Substitutions in a minibinder against a nuclear transport factor 2 family protein

The target was a nuclear transport factor 2 family protein from Litorivivens sp.

Target sequence: MDIIALFKAYAEAFELTYEDDDWSRLEPHFAPQACYLPGNGQTLNGREKVIAYLRDNVNKIDRRFDSRAPSLVDAAITDNQFKLTWRAEYKKEGLPDLVIGGLEIATFEDGRIVHLEDIYEPEVVAGFEWWMSEYGDRLV

Starting binder sequence: RRRFFREFLEQFIKMVRRFIANVDDPEERRQIMEDFMELIMIFARRRGGFDEDELEEAFREAL

Co-folded model of the target and the binder:
Amino acid sequence: MDIIALFKAYAEAFELTYEDDDWSRLEPHFAPQACYLPGNGQTLNGREKVIAYLRDNVNKIDRRFDSRAPSLVDAAITDNQFKLTWRAEYKKEGLPDLVIGGLEIATFEDGRIVHLEDIYEPEVVAGFEWWMSEYGDRLV
Amino acid sequence: RRRFFREFLEQFIKMVRRFIANVDDPEERRQIMEDFMELIMIFARRRGGFDEDELEEAFREAL
């Protein structure tokens, strides 16, 4: 199983989905019973809930900024898991830049994601919460 | 920007070489390099300001 190619296909599909808002594009990338742990203590069970959460989160946070610039910082593979260290810069005219990052772990079975987990350092969480408390009312 | 580009490239070359360090099959090594380069390009397109062909050639030349 080519884990790099599988994650690449998911990442490409996600970026296309971000552009055209066609979230059904993500369905074949997830197993029907896929589980997502977004890093806030929640657990989303089932492909439909996972995709709905991703869509809602993008709409309520990412799309409120003028631009979003994700980047790959590092990657690793352990068995059937792709581990991505990522960073994203968010810009809004008139506000300080917001920089966040974390570790995303995608577990693959039969060519599909069965488990997706986002992990954040406590200081990243605190920084995001502070930024949103100071400037969140000025996002559109 | 050119200095940032070079440092960025060096970081990712080290990462890719770590991935293939224990892969014996030459075709598997090549496929891993291609897949990883394409993954990096997905993110590089979002940053903008890079010529995709120039960036891809830089990765191929370095790997």

Every structure and every effect on binding described here came from computational prediction, and none was measured.

1. The first candidate carried F43I, and computed binding fell sharply against the starting design, which served as the template. On binder helix 2, F43 had rested against target P70, S71 and L72, whereas the isoleucine version could not be placed reliably on the target. In these surroundings, a shorter, branched side chain perhaps could not cover the patch as the ring had.

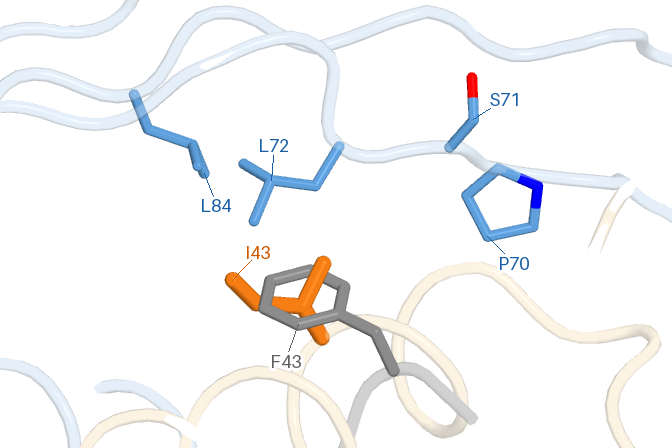
Binder substitution F43I beside target P70, S71, L72 and L84, with the old side chain in gray, the new one in orange and the target's residues in blue. These views use one predicted model apiece and draw its polar contacts as dashes; the text counts only contacts that most of the models share.

2. R18Y, on binder helix 1, was predicted to destabilize the complex and was dropped. The arginine had formed a salt bridge with target D74 and a hydrogen bond to the backbone of target A75. No dependable pose emerged with tyrosine, whose neutral ring was probably a poor replacement for a flexible, charged hydrogen-bond donor.

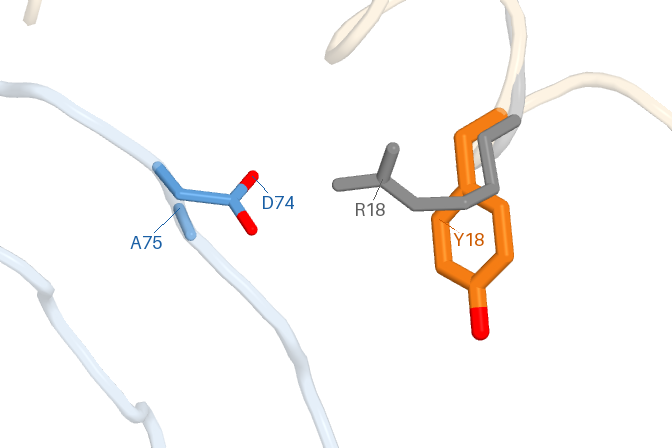
Binder substitution R18Y with target D74 and A75.

3. F12A/Q31R left computed binding about where it was, and the template stayed. Neither phenylalanine nor alanine at binder position 12, on helix 1, held a steady contact with the target. On helix 2, glutamine and arginine at position 31 both only grazed target D2, so the added positive charge produced no salt bridge.

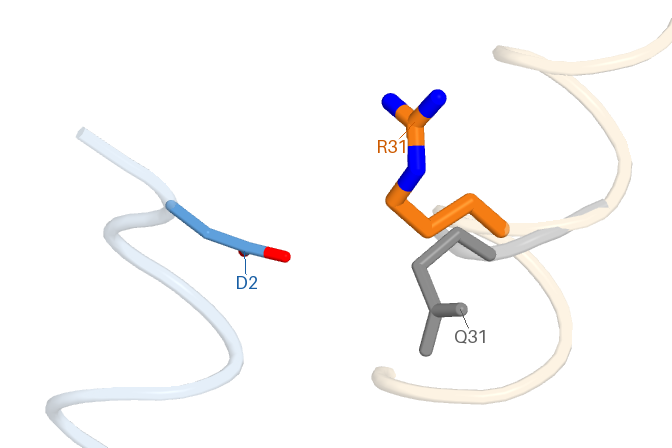
Binder substitution Q31R with target D2.

4. F12T alone was neutral in the prediction and was not kept. Like the phenylalanine, the threonine made no lasting contact with the target, suggesting that this template did not need a ring there. A salt bridge appeared elsewhere, between binder R47 and target E89, without any net benefit.

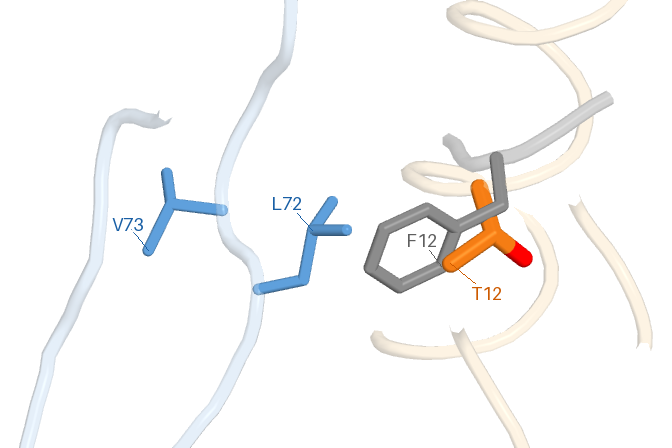
Binder substitution F12T with target L72 and V73.

5. With F12Y/M15Y, the candidate was a far poorer predicted binder and was discarded. Binder M15, on helix 1, had lain against L72, D74 and A75 of a target strand, and the double tyrosine version found no convincing placement. A rigid, bulky ring may have fitted badly where methionine could bend, although the two substitutions were not tested separately.

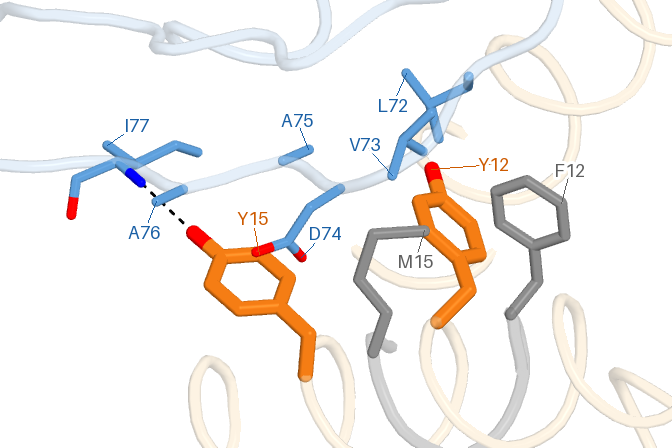
Binder substitutions M15Y and F12Y along target residues L72 to I77.

6. The predicted effect of E38K, on binder helix 2, was negative, so the glutamate stayed. E38 had both leaned on target K8 and formed a salt bridge with it. The lysine version had no well-defined pose, plausibly because an attractive pair had become two neighboring positive charges.

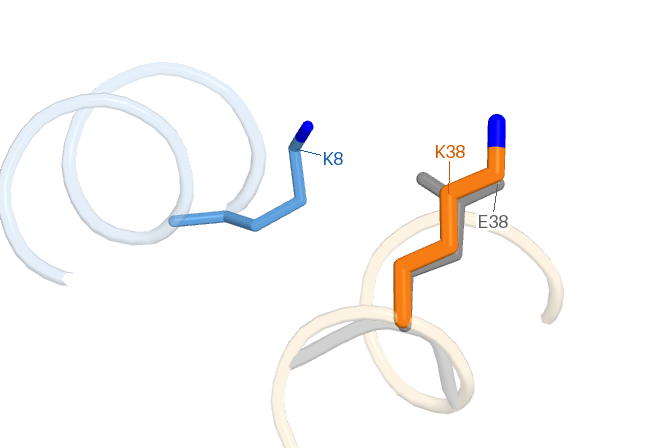
Binder substitution E38K with target K8.

7. F43V brought a large predicted loss and was set aside. As with isoleucine, removing the ring that covered target P70, S71 and L72 left the binder's placement uncertain. Valine is still hydrophobic, so in this template the reach or shape of the side chain seemed to matter as well.

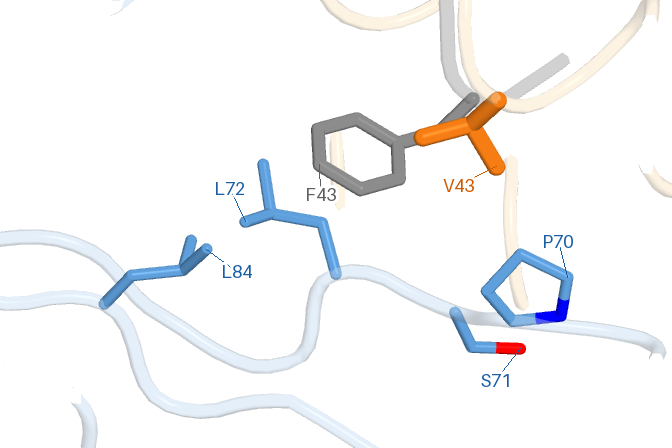
Binder substitution F43V with target P70, S71, L72 and L84.

8. Computed binding dropped steeply with D35N/E38R/R46E, and the template was unchanged. Binder D35 had touched target I4 and A5, binder E38 had paired with target K8, and binder R46, in the loop after helix 2, had bridged to target E15 and E19. The candidate gave no trustworthy pose. Both charge reversals would set like charges face to face along the target helix, a likely cause, though the loss could not be assigned to any one substitution.

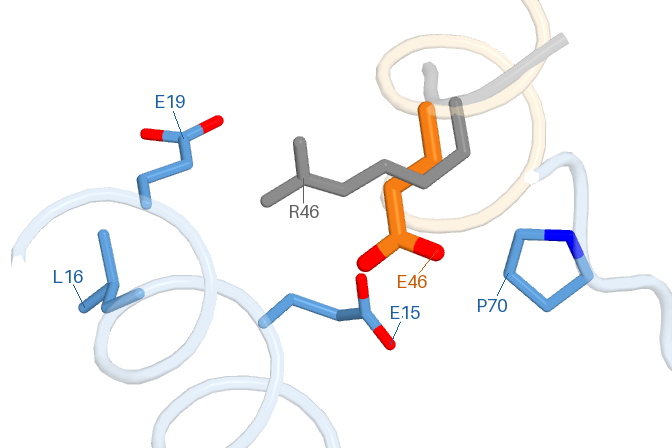
Binder substitution R46E, laid onto the template's pose, with target E15, L16, E19 and P70.

9. D35L made no appreciable difference to predicted binding and was not adopted. On binder helix 2, the aspartate had sat near the like-charged target D2. Leucine removed that pairing, kept the contacts with target I4 and A5, and reached target K8. Elsewhere, binder R46 picked up target Y18 while binder F43 lost target S71. The local chemistry looked more suitable, but the contacts did not explain why no gain followed.

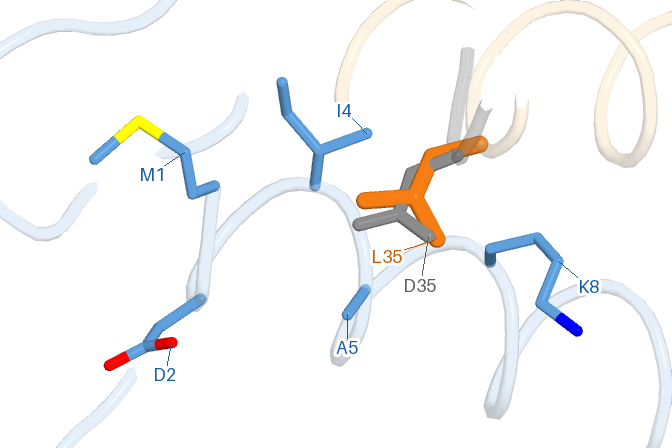
Binder substitution D35L with target M1, D2, I4, A5 and K8.

10. F12L/I42T gave a predicted binder on a par with the template, which was retained. Binder L12 now touched target L72. At position 42 on helix 2, isoleucine had met target A11 and E12, whereas threonine met E12 and E15. Binder E38 also came near the like-charged target E12, so small advantages and penalties may have cancelled.

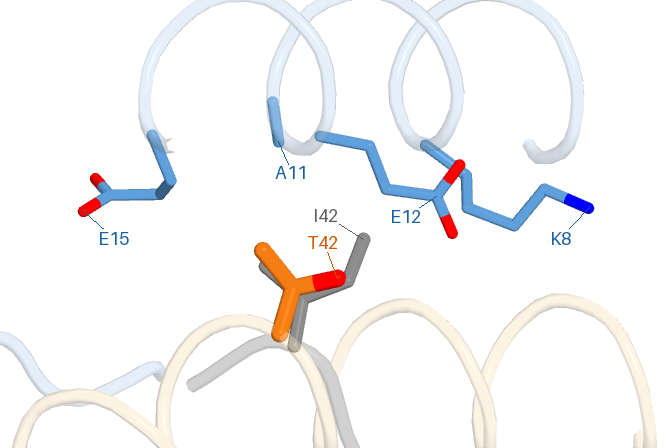
Binder substitution I42T with target K8, A11, E12 and E15.

11. M15I produced a predicted gain, and this candidate became the template. Isoleucine kept the methionine's contacts with target L72 and D74 but not the one with A75. Binder K14 gained a hydrogen bond to the backbone of target V73, and binder R46 settled against target Y18. A compact, less flexible hydrophobic side chain may have seated helix 1 better along the target strand.

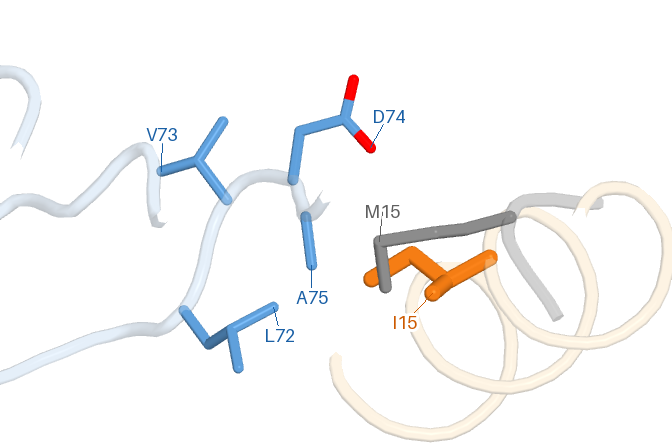
Binder substitution M15I with target L72, V73, D74 and A75.

12. Computed binding rose sharply with V16L/I42T/A62V, and all three joined M15I in the template. Only position 42 contacted the target steadily, with threonine keeping target A11 and E12 and giving up E15. Binder Q11 regained a hydrogen bond to the target V73 backbone as binder K14 lost its own. Binder F12 and I15 reached target L72 and A75, respectively, while binder F36 left target I4 and A75. The larger side chains at 16, on helix 1, and 62, on helix 3, may have adjusted the binder's own packing. Threonine might suit the partly polar target surface, but I42T had brought no gain alongside F12L, so the credit belonged to the combination.

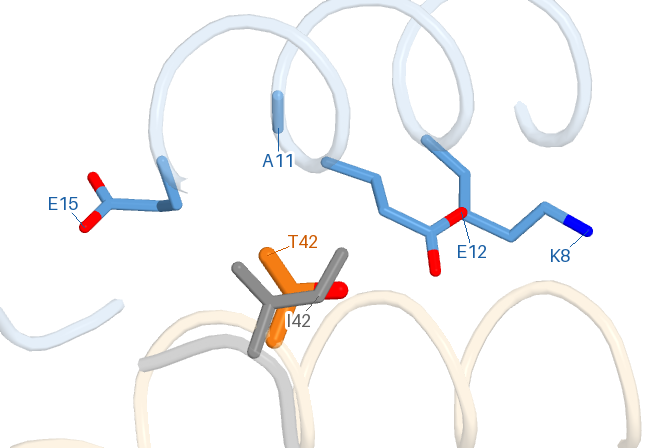
Binder substitution I42T beside target K8, A11, E12 and E15.

13. F36N was predicted to destabilize the complex severely and went no further. In this template, binder F36 on helix 2 lay against target L72, and with asparagine the complex had no reliable arrangement. A small polar amide probably could not replace the ring's hydrophobic surface, whether against the target or between the binder's helices.

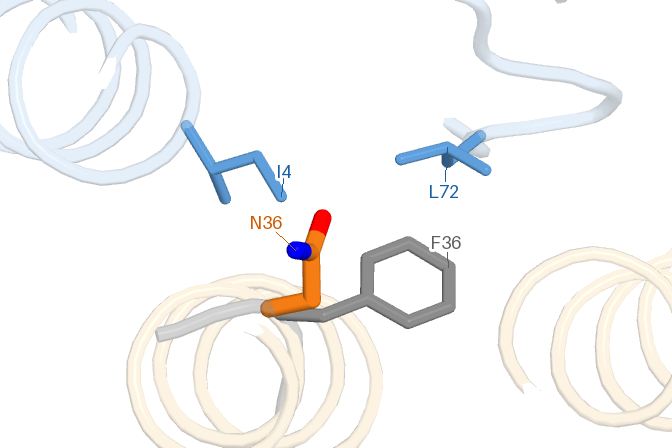
Binder substitution F36N, laid onto the template's pose, with target I4 and L72.

14. The predicted effect of F43I/A44N was positive, and both substitutions were carried forward. Binder F43 had been touching target P70 and L72, and isoleucine kept these while adding S71 and L84. Next to it on helix 2, N44 met target S71, where alanine had made no steady contact. Binder R47 also approached the like-charged target R87. Since F43I alone had caused a large predicted loss in the starting design, its fit evidently depended on context, which could have come from N44, the earlier substitutions or both.

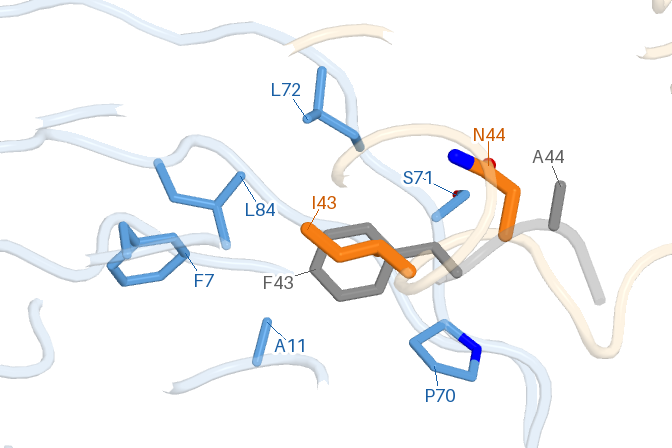
Binder substitutions F43I and A44N with target F7, A11, P70, S71, L72 and L84.

15. M37A/E38D made a much poorer predicted binder, and the template stood. Binder D38 preserved the salt bridge to target K8, and position 37, also on helix 2, had no steady target contact before or after. Around them, binder F12 and L39 lost target L72, and binder I43 lost target S71. Binder I15, F36 and R46 gained target L72, A75 and E15, respectively. Removing the methionine may have disturbed the support behind the interface, although its effect was not isolated.

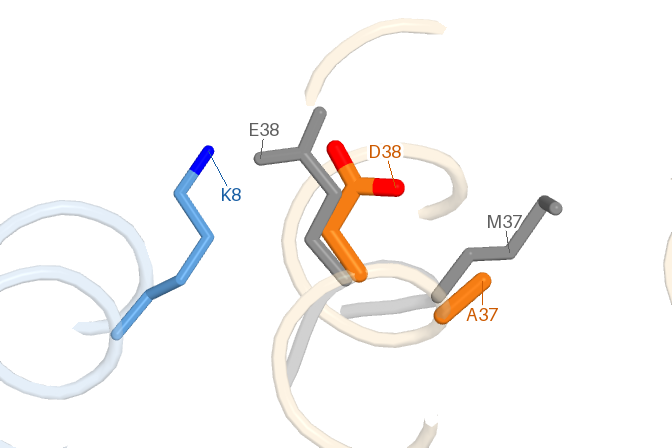
Binder substitutions E38D and M37A with target K8.

16. With D24T, computed binding went down, so the aspartate was kept. This binder loop position made no sustained contact with the target in either form, and the one new interaction was a salt bridge from binder R45 to target E15. The contacts did not account for the loss, though aspartate may have suited the turn between the helices better.

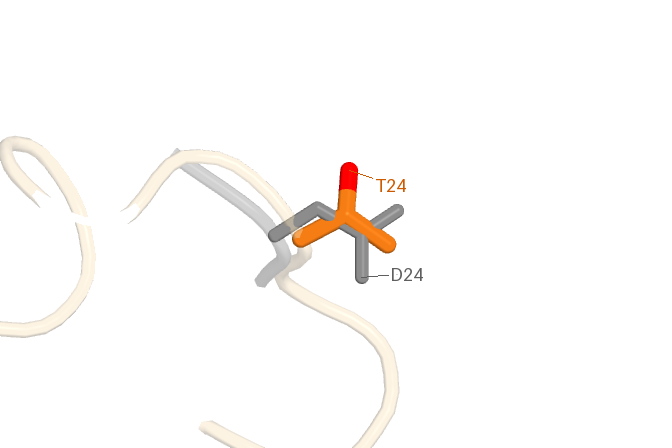
Binder substitution D24T, with no target residue close enough to be drawn.

17. E10A/E38D had essentially no predicted effect and was not taken up. Binder position 10, on helix 1, stayed out of steady contact. Binder D38 again paired with target K8, this time also lying near the like-charged target E12. The shorter acid was thus tolerated here, which pointed to M37A, alone or together with E38D, as the source of the loss in candidate 15.

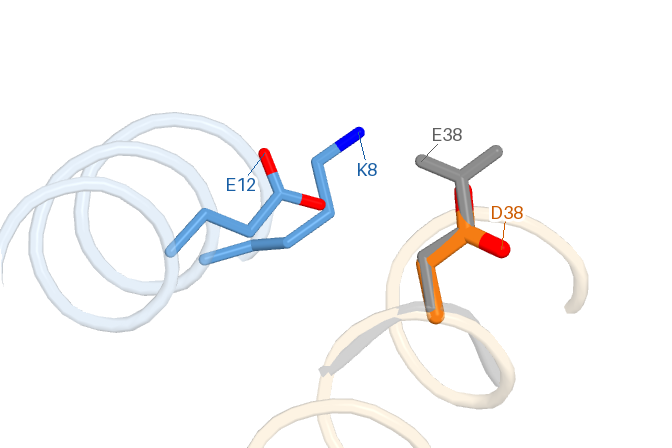
Binder substitution E38D with target K8 and E12.

18. Computed binding held level with F8Q/E34D, leaving the template as it was. Binder F8, on helix 1, had only brushed target S71 and L72, and glutamine brushed L72 alone. Neither acid at position 34, on helix 2, engaged the target consistently. Both positions appeared peripheral enough to accept these changes.

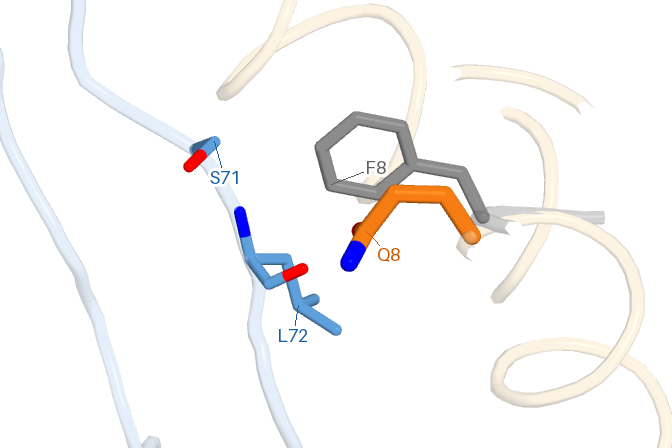
Binder substitution F8Q with target S71 and L72.

The best design was candidate 14, which carried M15I/V16L/I42T/F43I/A44N/A62V. It was a far better predicted binder than the starting design, with a confidently modelled interface.

Final binder sequence: RRRFFREFLEQFIKILRRFIANVDDPEERRQIMEDFMELIMTINRRRGGFDEDELEEAFREVL

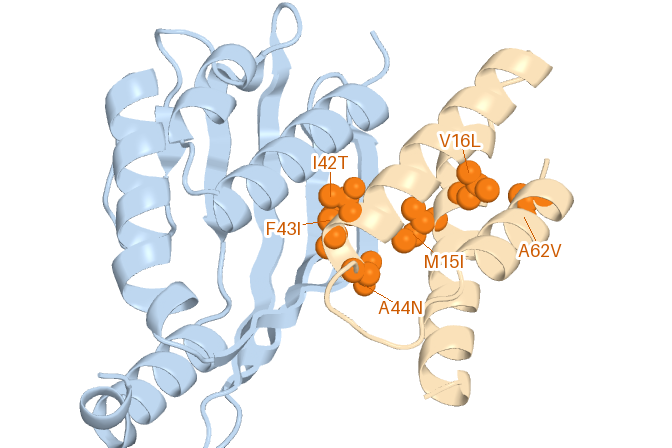
The whole final complex, with the target in pale blue, the binder in pale orange and the side chains that differ from the start as orange spheres.

Overall, the predictions favored a hydrophobic center flanked by hydrogen bonds and complementary charges. On helix 1, binder F12, I15 and F19 covered target L72 and D74 to I77, with isoleucine preferred to methionine at 15. Binder Q11 and R18 hydrogen-bonded to the target backbone at V73 and A75, and both engaged target D74. On helix 2, binder L39 lay against target F7, K8, L72 and F82, while binder I43 covered target P70 to L72 and L84. Binder Q11, F19 and L39 were never varied, so their roles rested on the modelled contacts alone. Along the target helix, the favored pattern was an acid at binder position 38 for target K8 and an arginine at 46 for target E15 and E19.

The predictions disfavored reversing those charges, placing tyrosine at binder position 18 or at 12 and 15 together, and replacing binder F36 with a small polar residue. Shrinking binder F43 was costly in the starting design, and isoleucine was favored there only with N44 in the later template. Positions without steady target contacts also deserved care: D24T and the pair containing M37A brought predicted losses, while the largest predicted gain came when larger hydrophobic residues at 16 and 62 accompanied threonine at 42.